Q: A lone tyrosine sits on one of the target's helices, with lysine and arginine side chains nearby. The target is the TrfB transcriptional repressor protein domain-containing protein from Ideonella sakaiensis, possibly just one domain of it, and the binder is a nanobody.

Target sequence: MTPEQFEALASLARLQATAESVRMVMVDGLSQVEAGERTGKSKQAVYRDVRKARQVLALARQACGLPPDSAA

Starting nanobody: QVQLVESGGGLVQPGGRLRLSCAASGFPFDKSTMQWYRQSPGTERELVAAISPEGDVLDYGDSVKGRFTISRDNAKTTVYLEMNSLKPEDTATYYCSAERMVDSYWGRGTQVTVSS

Backbone model:
């Protein structure tokens, strides 16, 4: 995911103070704990907003005719 | 190849107990948030429970708080859902899900039916 793609996702999901933390998880691959520690956010807040962003991403994929998620 | 295989579903009476398992392979399980979702016919899929990679951030749907417990065993790459005090409203297909970065994976589901 590019920085521009993440900025669009963060806007659609209405991320506020946690946007940097969520980027660290979704783009950089850090855990919610690591992202929270680096940005001064609780791991629970990071977790909650990562989930929100993922729900928005799934809907955006569906709106574009793409699979919302990978199947197992 | 990613695999998520749920088991432990079945028919149980109200007030009963079930333990669901989800055996996982083919992805970095220890770096993934694991989740249980459920869906009844004619409804949207809803979050039941979620657990962070380290096992220390837990999240539950409001309707299952205090009755259900999510746990994980990273050595066995397995996530569990302990379901107590089951109600007819808990009847649904239960799906195991894994998330890491932008990736998301789903199992095929296991049926739980709570009926007299």
């Amino acid at each position: 995911m590019t920085p521009e793609q993440f900025e669009a996702l963060a806007s659609l999901a209405r991320l506020q103070a946690t946007a940097e933390s969520v980027r660290m998880v979704m783009v950089d691959g850090l855990s919610q704990v690591e992202a929270g520690e680096r940005t001064g956010k609780s791991k629970q807040a990071v977790y909650r907003d990562v989930r929100k962003a993922r729900q928005v991403l799934a809907l955006a994929r569906q709106a574009c005719g793409l699979p919302p998620d990978s199947a197992a | 190849q990613v695999q998520l295989v749920e088991s432990g579903g079945g028919l149980v009476q109200p007030g009963g107990r079930l333990r669901l398992s989800c055996a996982a392979s083919g992805f970095p399980f220890d770096k993934s948030t694991m989740q249980w979702y459920r869906q009844s016919p004619g409804t949207e899929r809803e979050l039941v429970a979620a657990i962070s990679p380290e096992g220390d951030v837990l999240d539950y749907g409001d309707s299952v708080k205090g009755r259900f417990t999510i746990s994980r065993d990273n050595a066995k790459t397995t996530v569990y859902l302990e379901m107590n005090s089951l109600k007819p409203e808990d009847t649904a297909t239960y799906y195991c899900s894994a998330e890491r970065m932008v990736d998301s994976y789903w199992g095929r589901g296991t049926q739980v039916t709570v009926s007299s």

How are mutations compared?

A: Every structure and every effect on binding here is computed, with nothing measured. Each trial mutates the template, meaning the best design so far, and is judged against it. Numbering runs sequentially along each chain, without an antibody scheme. The starting nanobody has no reliable placement on the target.

Q: What does changing the binder's arginine 100 to threonine do?

A: It is computed to be unfavorable. The CDR3 loop gives up a long, positive side chain, but neither version docks convincingly, so contacts cannot explain the result.

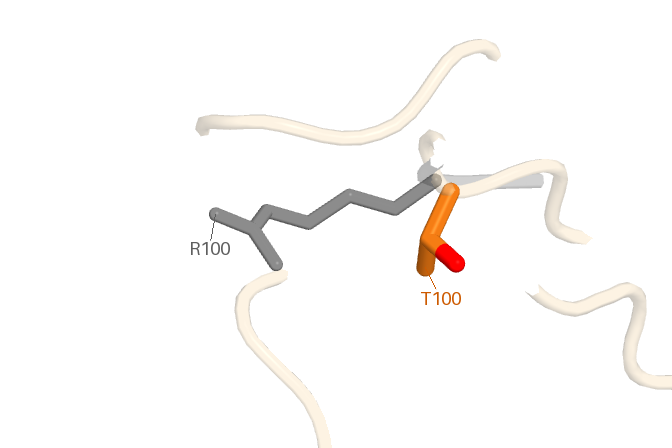
Arginine 100 to threonine, with the old binder overlaid on the new pose, the old side chain gray, the new one orange and no target residue (blue in close-ups) near enough to draw. Here and below, any dashes link polar atoms that lie close in one sampled model; only those that persist from model to model count as bonds in the text.

Q: And threonine 33 to valine, in CDR1?

A: This too is computed to be unfavorable. A methyl group replaces a hydroxyl with little change in shape. The placement stays uncertain, and the starting design remains the template.

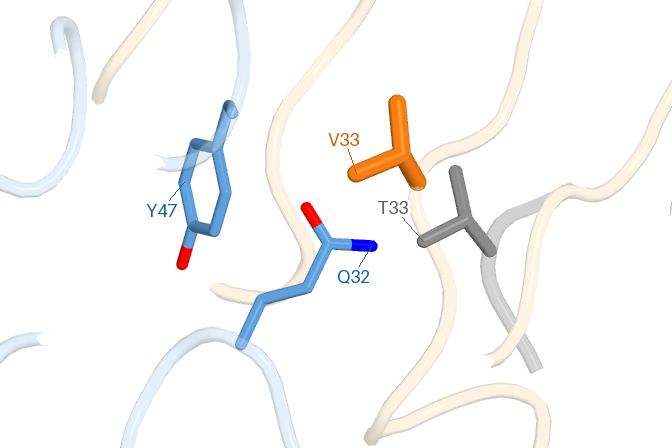
Threonine 33 to valine, with target Gln32 and Tyr47.

Q: What about serine 104 to aspartate, in CDR3?

A: That mutation is computed to be strongly favorable, and it enters the template. The nanobody now has a credible pose, yet Asp104 makes no consistent contact with the target. Added negative charge might suit an arginine-rich surface or alter the loop's shape, but the contacts establish neither idea.

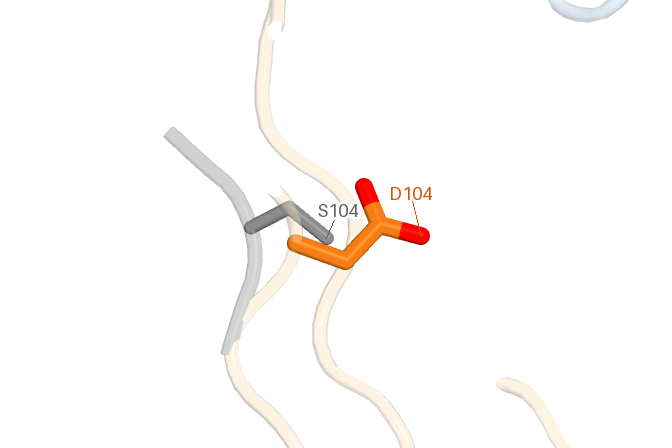
Serine 104 to aspartate, with the old binder overlaid on the new pose and no target residue within drawing range.

Q: With Asp104 in place, how does valine 102 to alanine fare?

A: It is computed to be unfavorable. In CDR3, Val102 rests against target Leu57 and Arg61, whereas alanine finds no regular partner. Neighboring binder Asp103 also loses its contacts with target Asp69, including a hydrogen bond to the backbone. Valine's nonpolar bulk may help hold this stretch of loop against the target.

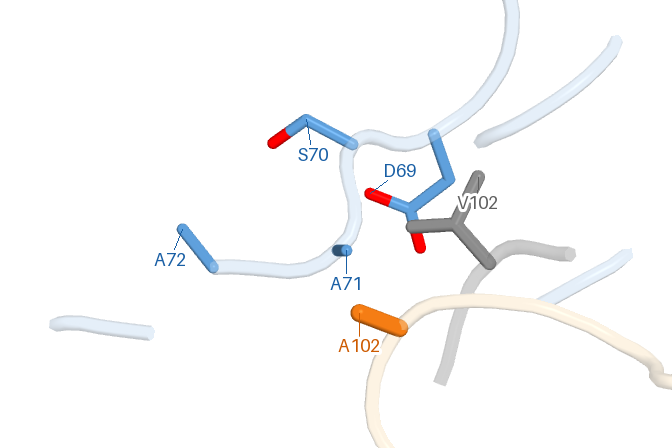
Valine 102 to alanine, overlaid on the new pose, with target Asp69, Ser70, Ala71 and Ala72.

Q: Over in CDR2, what comes of leucine 58 to phenylalanine?

A: The swap is computed to be strongly unfavorable. Leu58 nestles against target Gln32, Lys43 and Tyr47, and with phenylalanine the pose becomes uncertain. Both side chains are hydrophobic, which suggests that shape matters here.

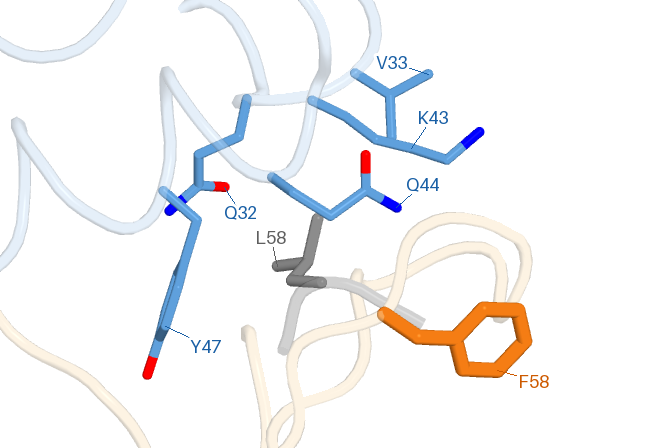
Leucine 58 to phenylalanine, overlaid on the template's pose, with target Gln32, Lys43 and Tyr47.

Q: Suppose leucine 58 to tyrosine comes with arginine 100 to glutamate?

A: Together they are computed to be strongly unfavorable, leaving no dependable placement. Binder Arg100 forms a salt bridge with target Asp69 and a backbone hydrogen bond to target Arg54. Glutamate could repel that aspartate, and tyrosine could fit poorly in leucine's space, but the trial cannot separate the two.

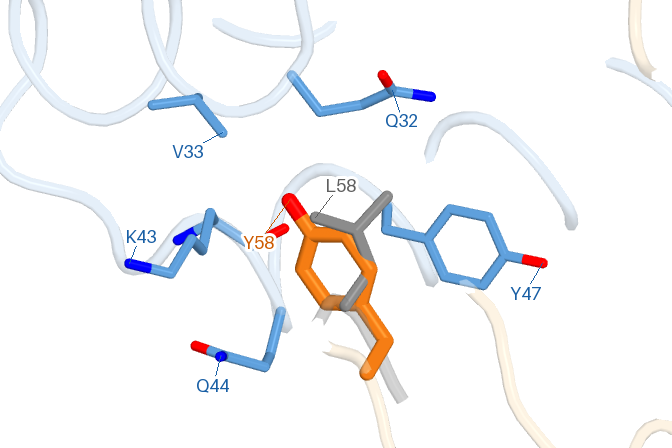
Leucine 58 to tyrosine, overlaid on the template's pose, near target Gln32, Lys43 and Tyr47.

Q: How about aspartate 103 to tyrosine, in CDR3?

A: On this template, it is computed to be strongly unfavorable. Asp103 lies against target Pro68 and Asp69, hydrogen bonding to the latter's backbone despite their matching charges. The tyrosine variant has no clear pose, so the loop in its present arrangement may depend on that bond.

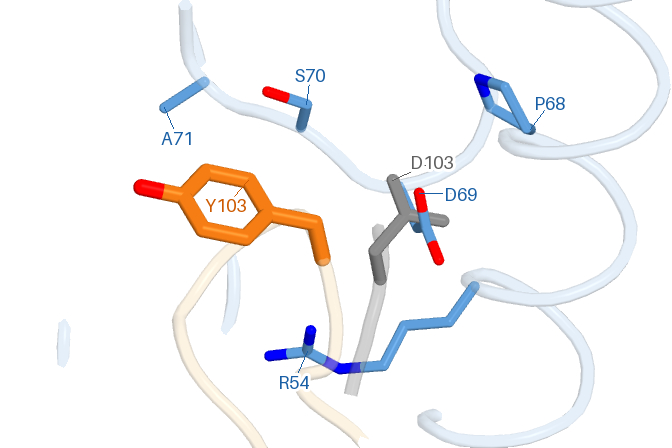
Aspartate 103 to tyrosine, with target Arg54, Pro68, Asp69 and Ser70.

Q: What happens with serine 52 to tyrosine plus glutamate 99 to isoleucine?

A: The pair is computed to be strongly unfavorable, and docking becomes unreliable. Ser52 in CDR2 only grazes target Val33, while Glu99 in CDR3 hydrogen bonds to target Gln32 and forms a salt bridge with target Arg54. Isoleucine's side chain can do neither, although the added bulk at position 52 may also contribute.

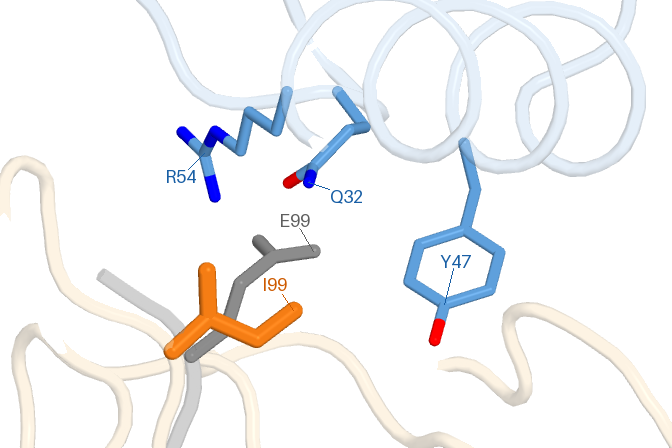
Glutamate 99 to isoleucine, overlaid on the template's pose, with target Gln32, Tyr47 and Arg54.

Q: And aspartate 56 to asparagine, in CDR2?

A: It is computed to be strongly unfavorable. Asp56 sits against target Val33 and Lys43, while the asparagine variant cannot be placed with confidence. Since the two side chains are similar in size, the negative charge near that lysine may be what counts, though no salt bridge is modelled.

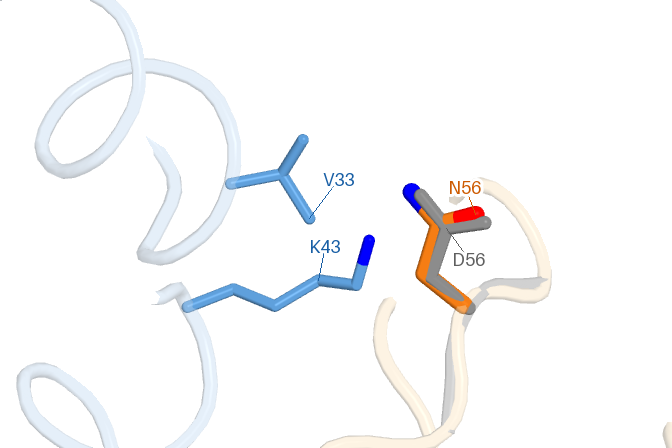
Aspartate 56 to asparagine, overlaid on the template's pose, with target Val33 and Lys43.

Q: What of leucine 58 to arginine together with glutamate 99 to aspartate?

A: This combination is computed to be strongly unfavorable, with no trustworthy pose. Arginine would bring positive charge beside target Lys43, and the shorter aspartate might struggle to reach target Gln32 and Arg54. Either or both could be responsible.

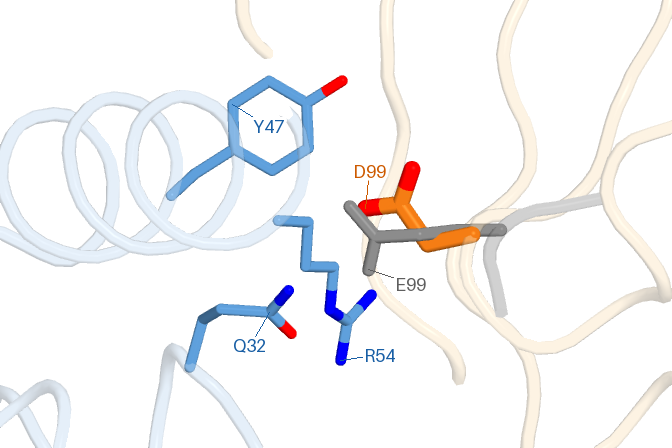
Glutamate 99 to aspartate, overlaid on the template's pose, with target Gln32, Tyr47 and Arg54.

Q: How does leucine 58 to methionine do by itself?

A: Methionine is also computed to be strongly unfavorable, and the binder's position is left in doubt. It is nonpolar and close to leucine in size, but unbranched and more flexible. The patch formed by target Gln32, Lys43 and Tyr47 appears to prefer leucine's particular shape.

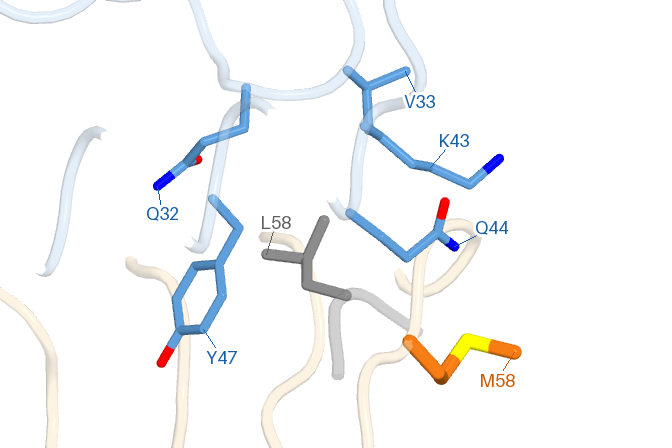
Leucine 58 to methionine, overlaid on the template's pose, beside target Gln32, Lys43 and Tyr47.

Q: What follows from aspartate 59 to threonine with valine 102 to proline?

A: They are computed to be strongly unfavorable. In the template, Asp59 of CDR2 touches target Tyr47, and binder Val102 meets target Leu57 and Arg61. The variant has no settled pose. Proline may distort CDR3, but its effect cannot be told apart from the loss of the aspartate.

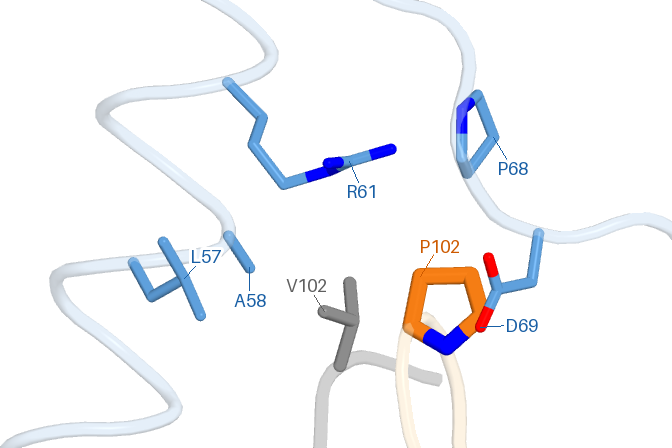
Valine 102 to proline, overlaid on the template's pose, with target Leu57, Arg61 and Asp69.

Q: And leucine 58 to aspartate alongside aspartate 103 to lysine?

A: That trial is computed to be strongly unfavorable and yields no convincing complex. One mutation puts a charge where leucine leans on target Tyr47, and the other replaces the side chain that bonds to the backbone of target Asp69. Both are plausible costs.

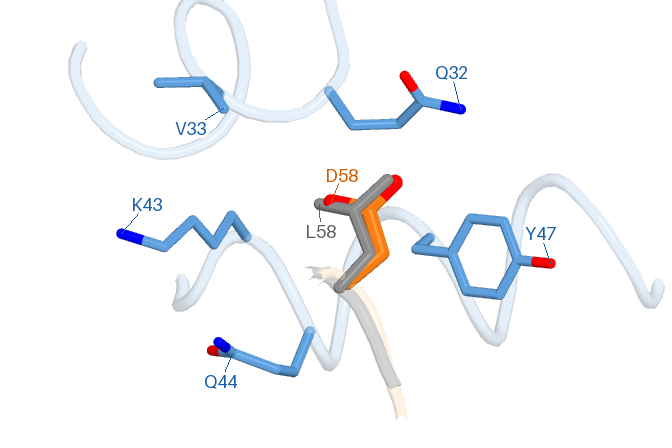
Leucine 58 to aspartate, overlaid on the template's pose, with target Gln32, Lys43 and Tyr47.

Q: What about serine 52 to leucine and glutamate 99 to tyrosine?

A: The result is computed to be unfavorable, though a pose survives. Leu52 reaches target Lys43, and Tyr99 lies against target Gln32, Tyr47, Val50 and Arg54. Some new packing appears elsewhere too. However, the salt bridge to target Arg54 is gone, binder Glu54 leaves target Ser31 and Val33, and binder Thr33 leaves target Tyr47. The extra packing seems not to repay those losses.

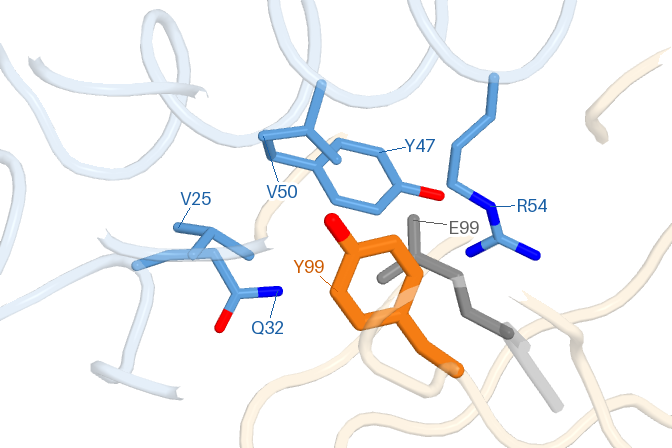
Glutamate 99 to tyrosine, with target Gln32, Tyr47, Val50 and Arg54.

Q: How does the binder's glutamate 54 to isoleucine turn out?

A: It is computed to be strongly unfavorable. This CDR2 glutamate hydrogen bonds to target Ser31 and rests on target Val33. Isoleucine might suit the valine, but its side chain cannot accept a hydrogen bond, which may be why no firm pose emerges.

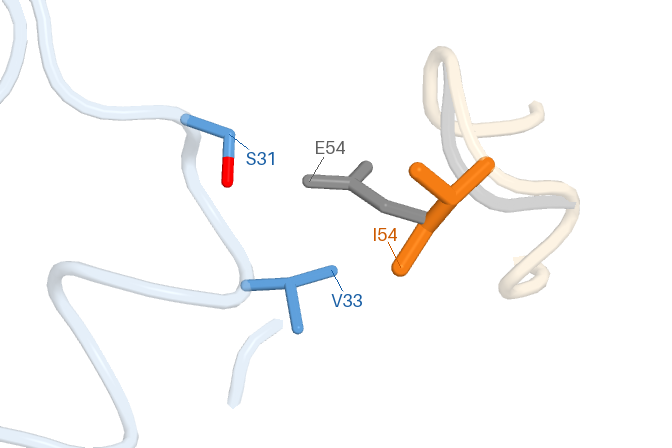
Glutamate 54 to isoleucine, overlaid on the template's pose, with target Ser31 and Val33.

Q: What if leucine 58 to arginine is paired with aspartate 59 to glutamate?

A: This pair is computed to be strongly unfavorable. Both original residues touch target Tyr47, and the variant cannot be reliably positioned. Two longer, charged side chains may disturb the fit around that ring, though neither is tested alone.

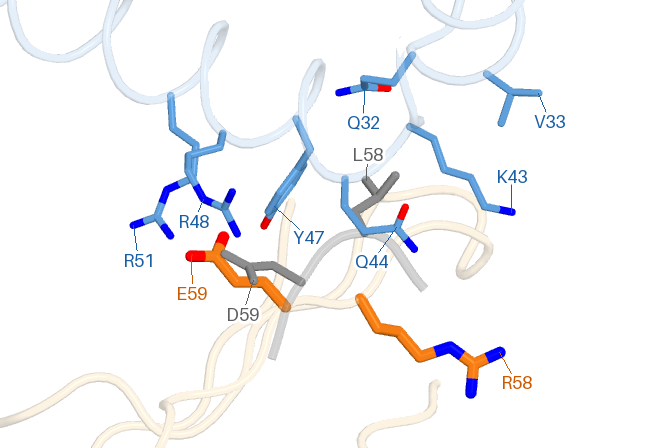
Leucine 58 to arginine and aspartate 59 to glutamate, with target Lys43, Tyr47, Arg48 and Arg51.

Q: Back in CDR3, what does aspartate 104 to threonine do?

A: It is computed to be favorable, so Thr104 joins the template. Where aspartate has no lasting partner, threonine hydrogen bonds to target Arg54 and sits against target Asp69. A small, neutral, polar residue plausibly suits a spot beside both charges.

The pose also shifts. Binder Val57 now meets target Lys43 and Tyr47, and binder Asp59 hydrogen bonds to that tyrosine, while binder Thr33, Gln35 and Leu47 lose interactions with it. The gain may therefore involve more than the local contacts.

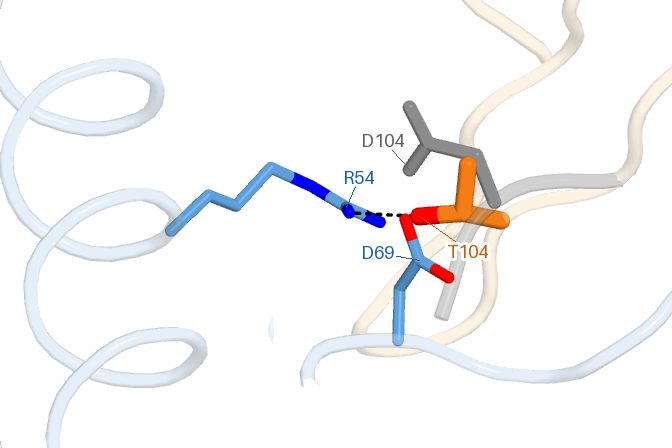
Aspartate 104 to threonine, overlaid on the new pose, with target Arg54 and Asp69.

Q: On that template, what about glutamate 54 to glycine?

A: The mutation is computed to be strongly unfavorable. Glycine gives up the hydrogen bond to target Ser31 and the contact with target Val33. Binder Ala50 also parts from target Tyr47, although binder Gln35 gains a hydrogen bond to target Arg51. Taken with the isoleucine result, this suggests that glutamate's contacts outweigh any repulsion from nearby target Glu34.

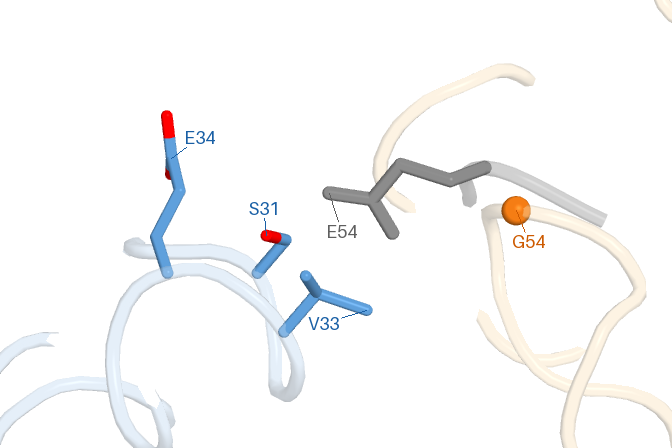
Glutamate 54 to glycine, with target Ser31, Val33 and Glu34.

Q: And valine 57 to proline combined with aspartate 103 to tyrosine?

A: The two are computed to be favorable, and both are kept. Their own contacts are light. Pro57 in CDR2 only brushes target Lys43 and Gln44, where valine rests on Lys43 and Tyr47. Tyr103 skims target Arg54 and Ser70, where aspartate makes hydrogen bonds.

Elsewhere, binder Gln35 regains its hydrogen bond to target Tyr47, binder Leu47 returns to that ring, and binder Leu58 meets target Gln32. Binder Asp59 loses its hydrogen bond to the tyrosine, and binder Met101 leaves target Met26 and Val27. The benefit may come from this resettling, but neither mutation can be credited alone. Tyr103 by itself is strongly unfavorable on the earlier template, so its effect seems to depend on its surroundings.

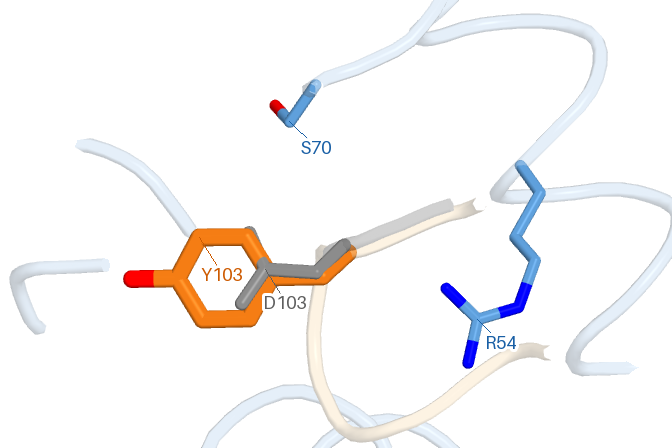
Aspartate 103 to tyrosine, with target Arg54 and Ser70.

Q: Which design comes out best overall?

A: It is the one carrying valine 57 to proline, aspartate 103 to tyrosine and serine 104 to threonine, the last by way of aspartate. Relative to the start, this set is computed to be strongly favorable, and the interface is predicted with confidence.

Its sequence: QVQLVESGGGLVQPGGRLRLSCAASGFPFDKSTMQWYRQSPGTERELVAAISPEGDPLDYGDSVKGRFTISRDNAKTTVYLEMNSLKPEDTATYYCSAERMVYTYWGRGTQVTVSS

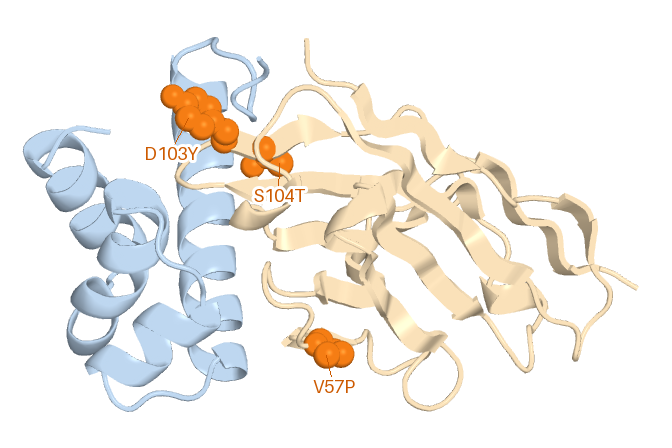
The whole final complex, with the target pale blue, the binder pale orange and the side chains that differ from the start as orange spheres.

Q: So what does this target want from a binder?

A: The predictions favor surrounding target Tyr47. Binder Thr33, Leu47, Ala50, Leu58 and Asp59 gather around it, and Gln35 adds a hydrogen bond. Position 58 prefers leucine over phenylalanine or methionine, and every pair that replaces it is also unfavorable.

They also favor acidic side chains at particular spots: binder Glu54 at target Ser31 and Val33, binder Asp56 beside target Lys43, and binder Glu99 in a salt bridge with target Arg54. The case for Glu99 is less direct, since it changes only in paired mutations.

In CDR3, they favor valine over alanine at 102, which ends up against target Met1 and Met26, and a small polar threonine at 104, which touches target Asp69 and shares a backbone hydrogen bond with target Ser70. Framework Tyr37 and Trp106 hydrogen bond to target Arg51 and Asp69 respectively, though no trial tests them. Pro57 and Tyr103 are supported only as a pair, with Thr104 present.

The predictions argue against reshaping Leu58, removing the acids at binder positions 54 and 56, or trading polar contacts for bulk.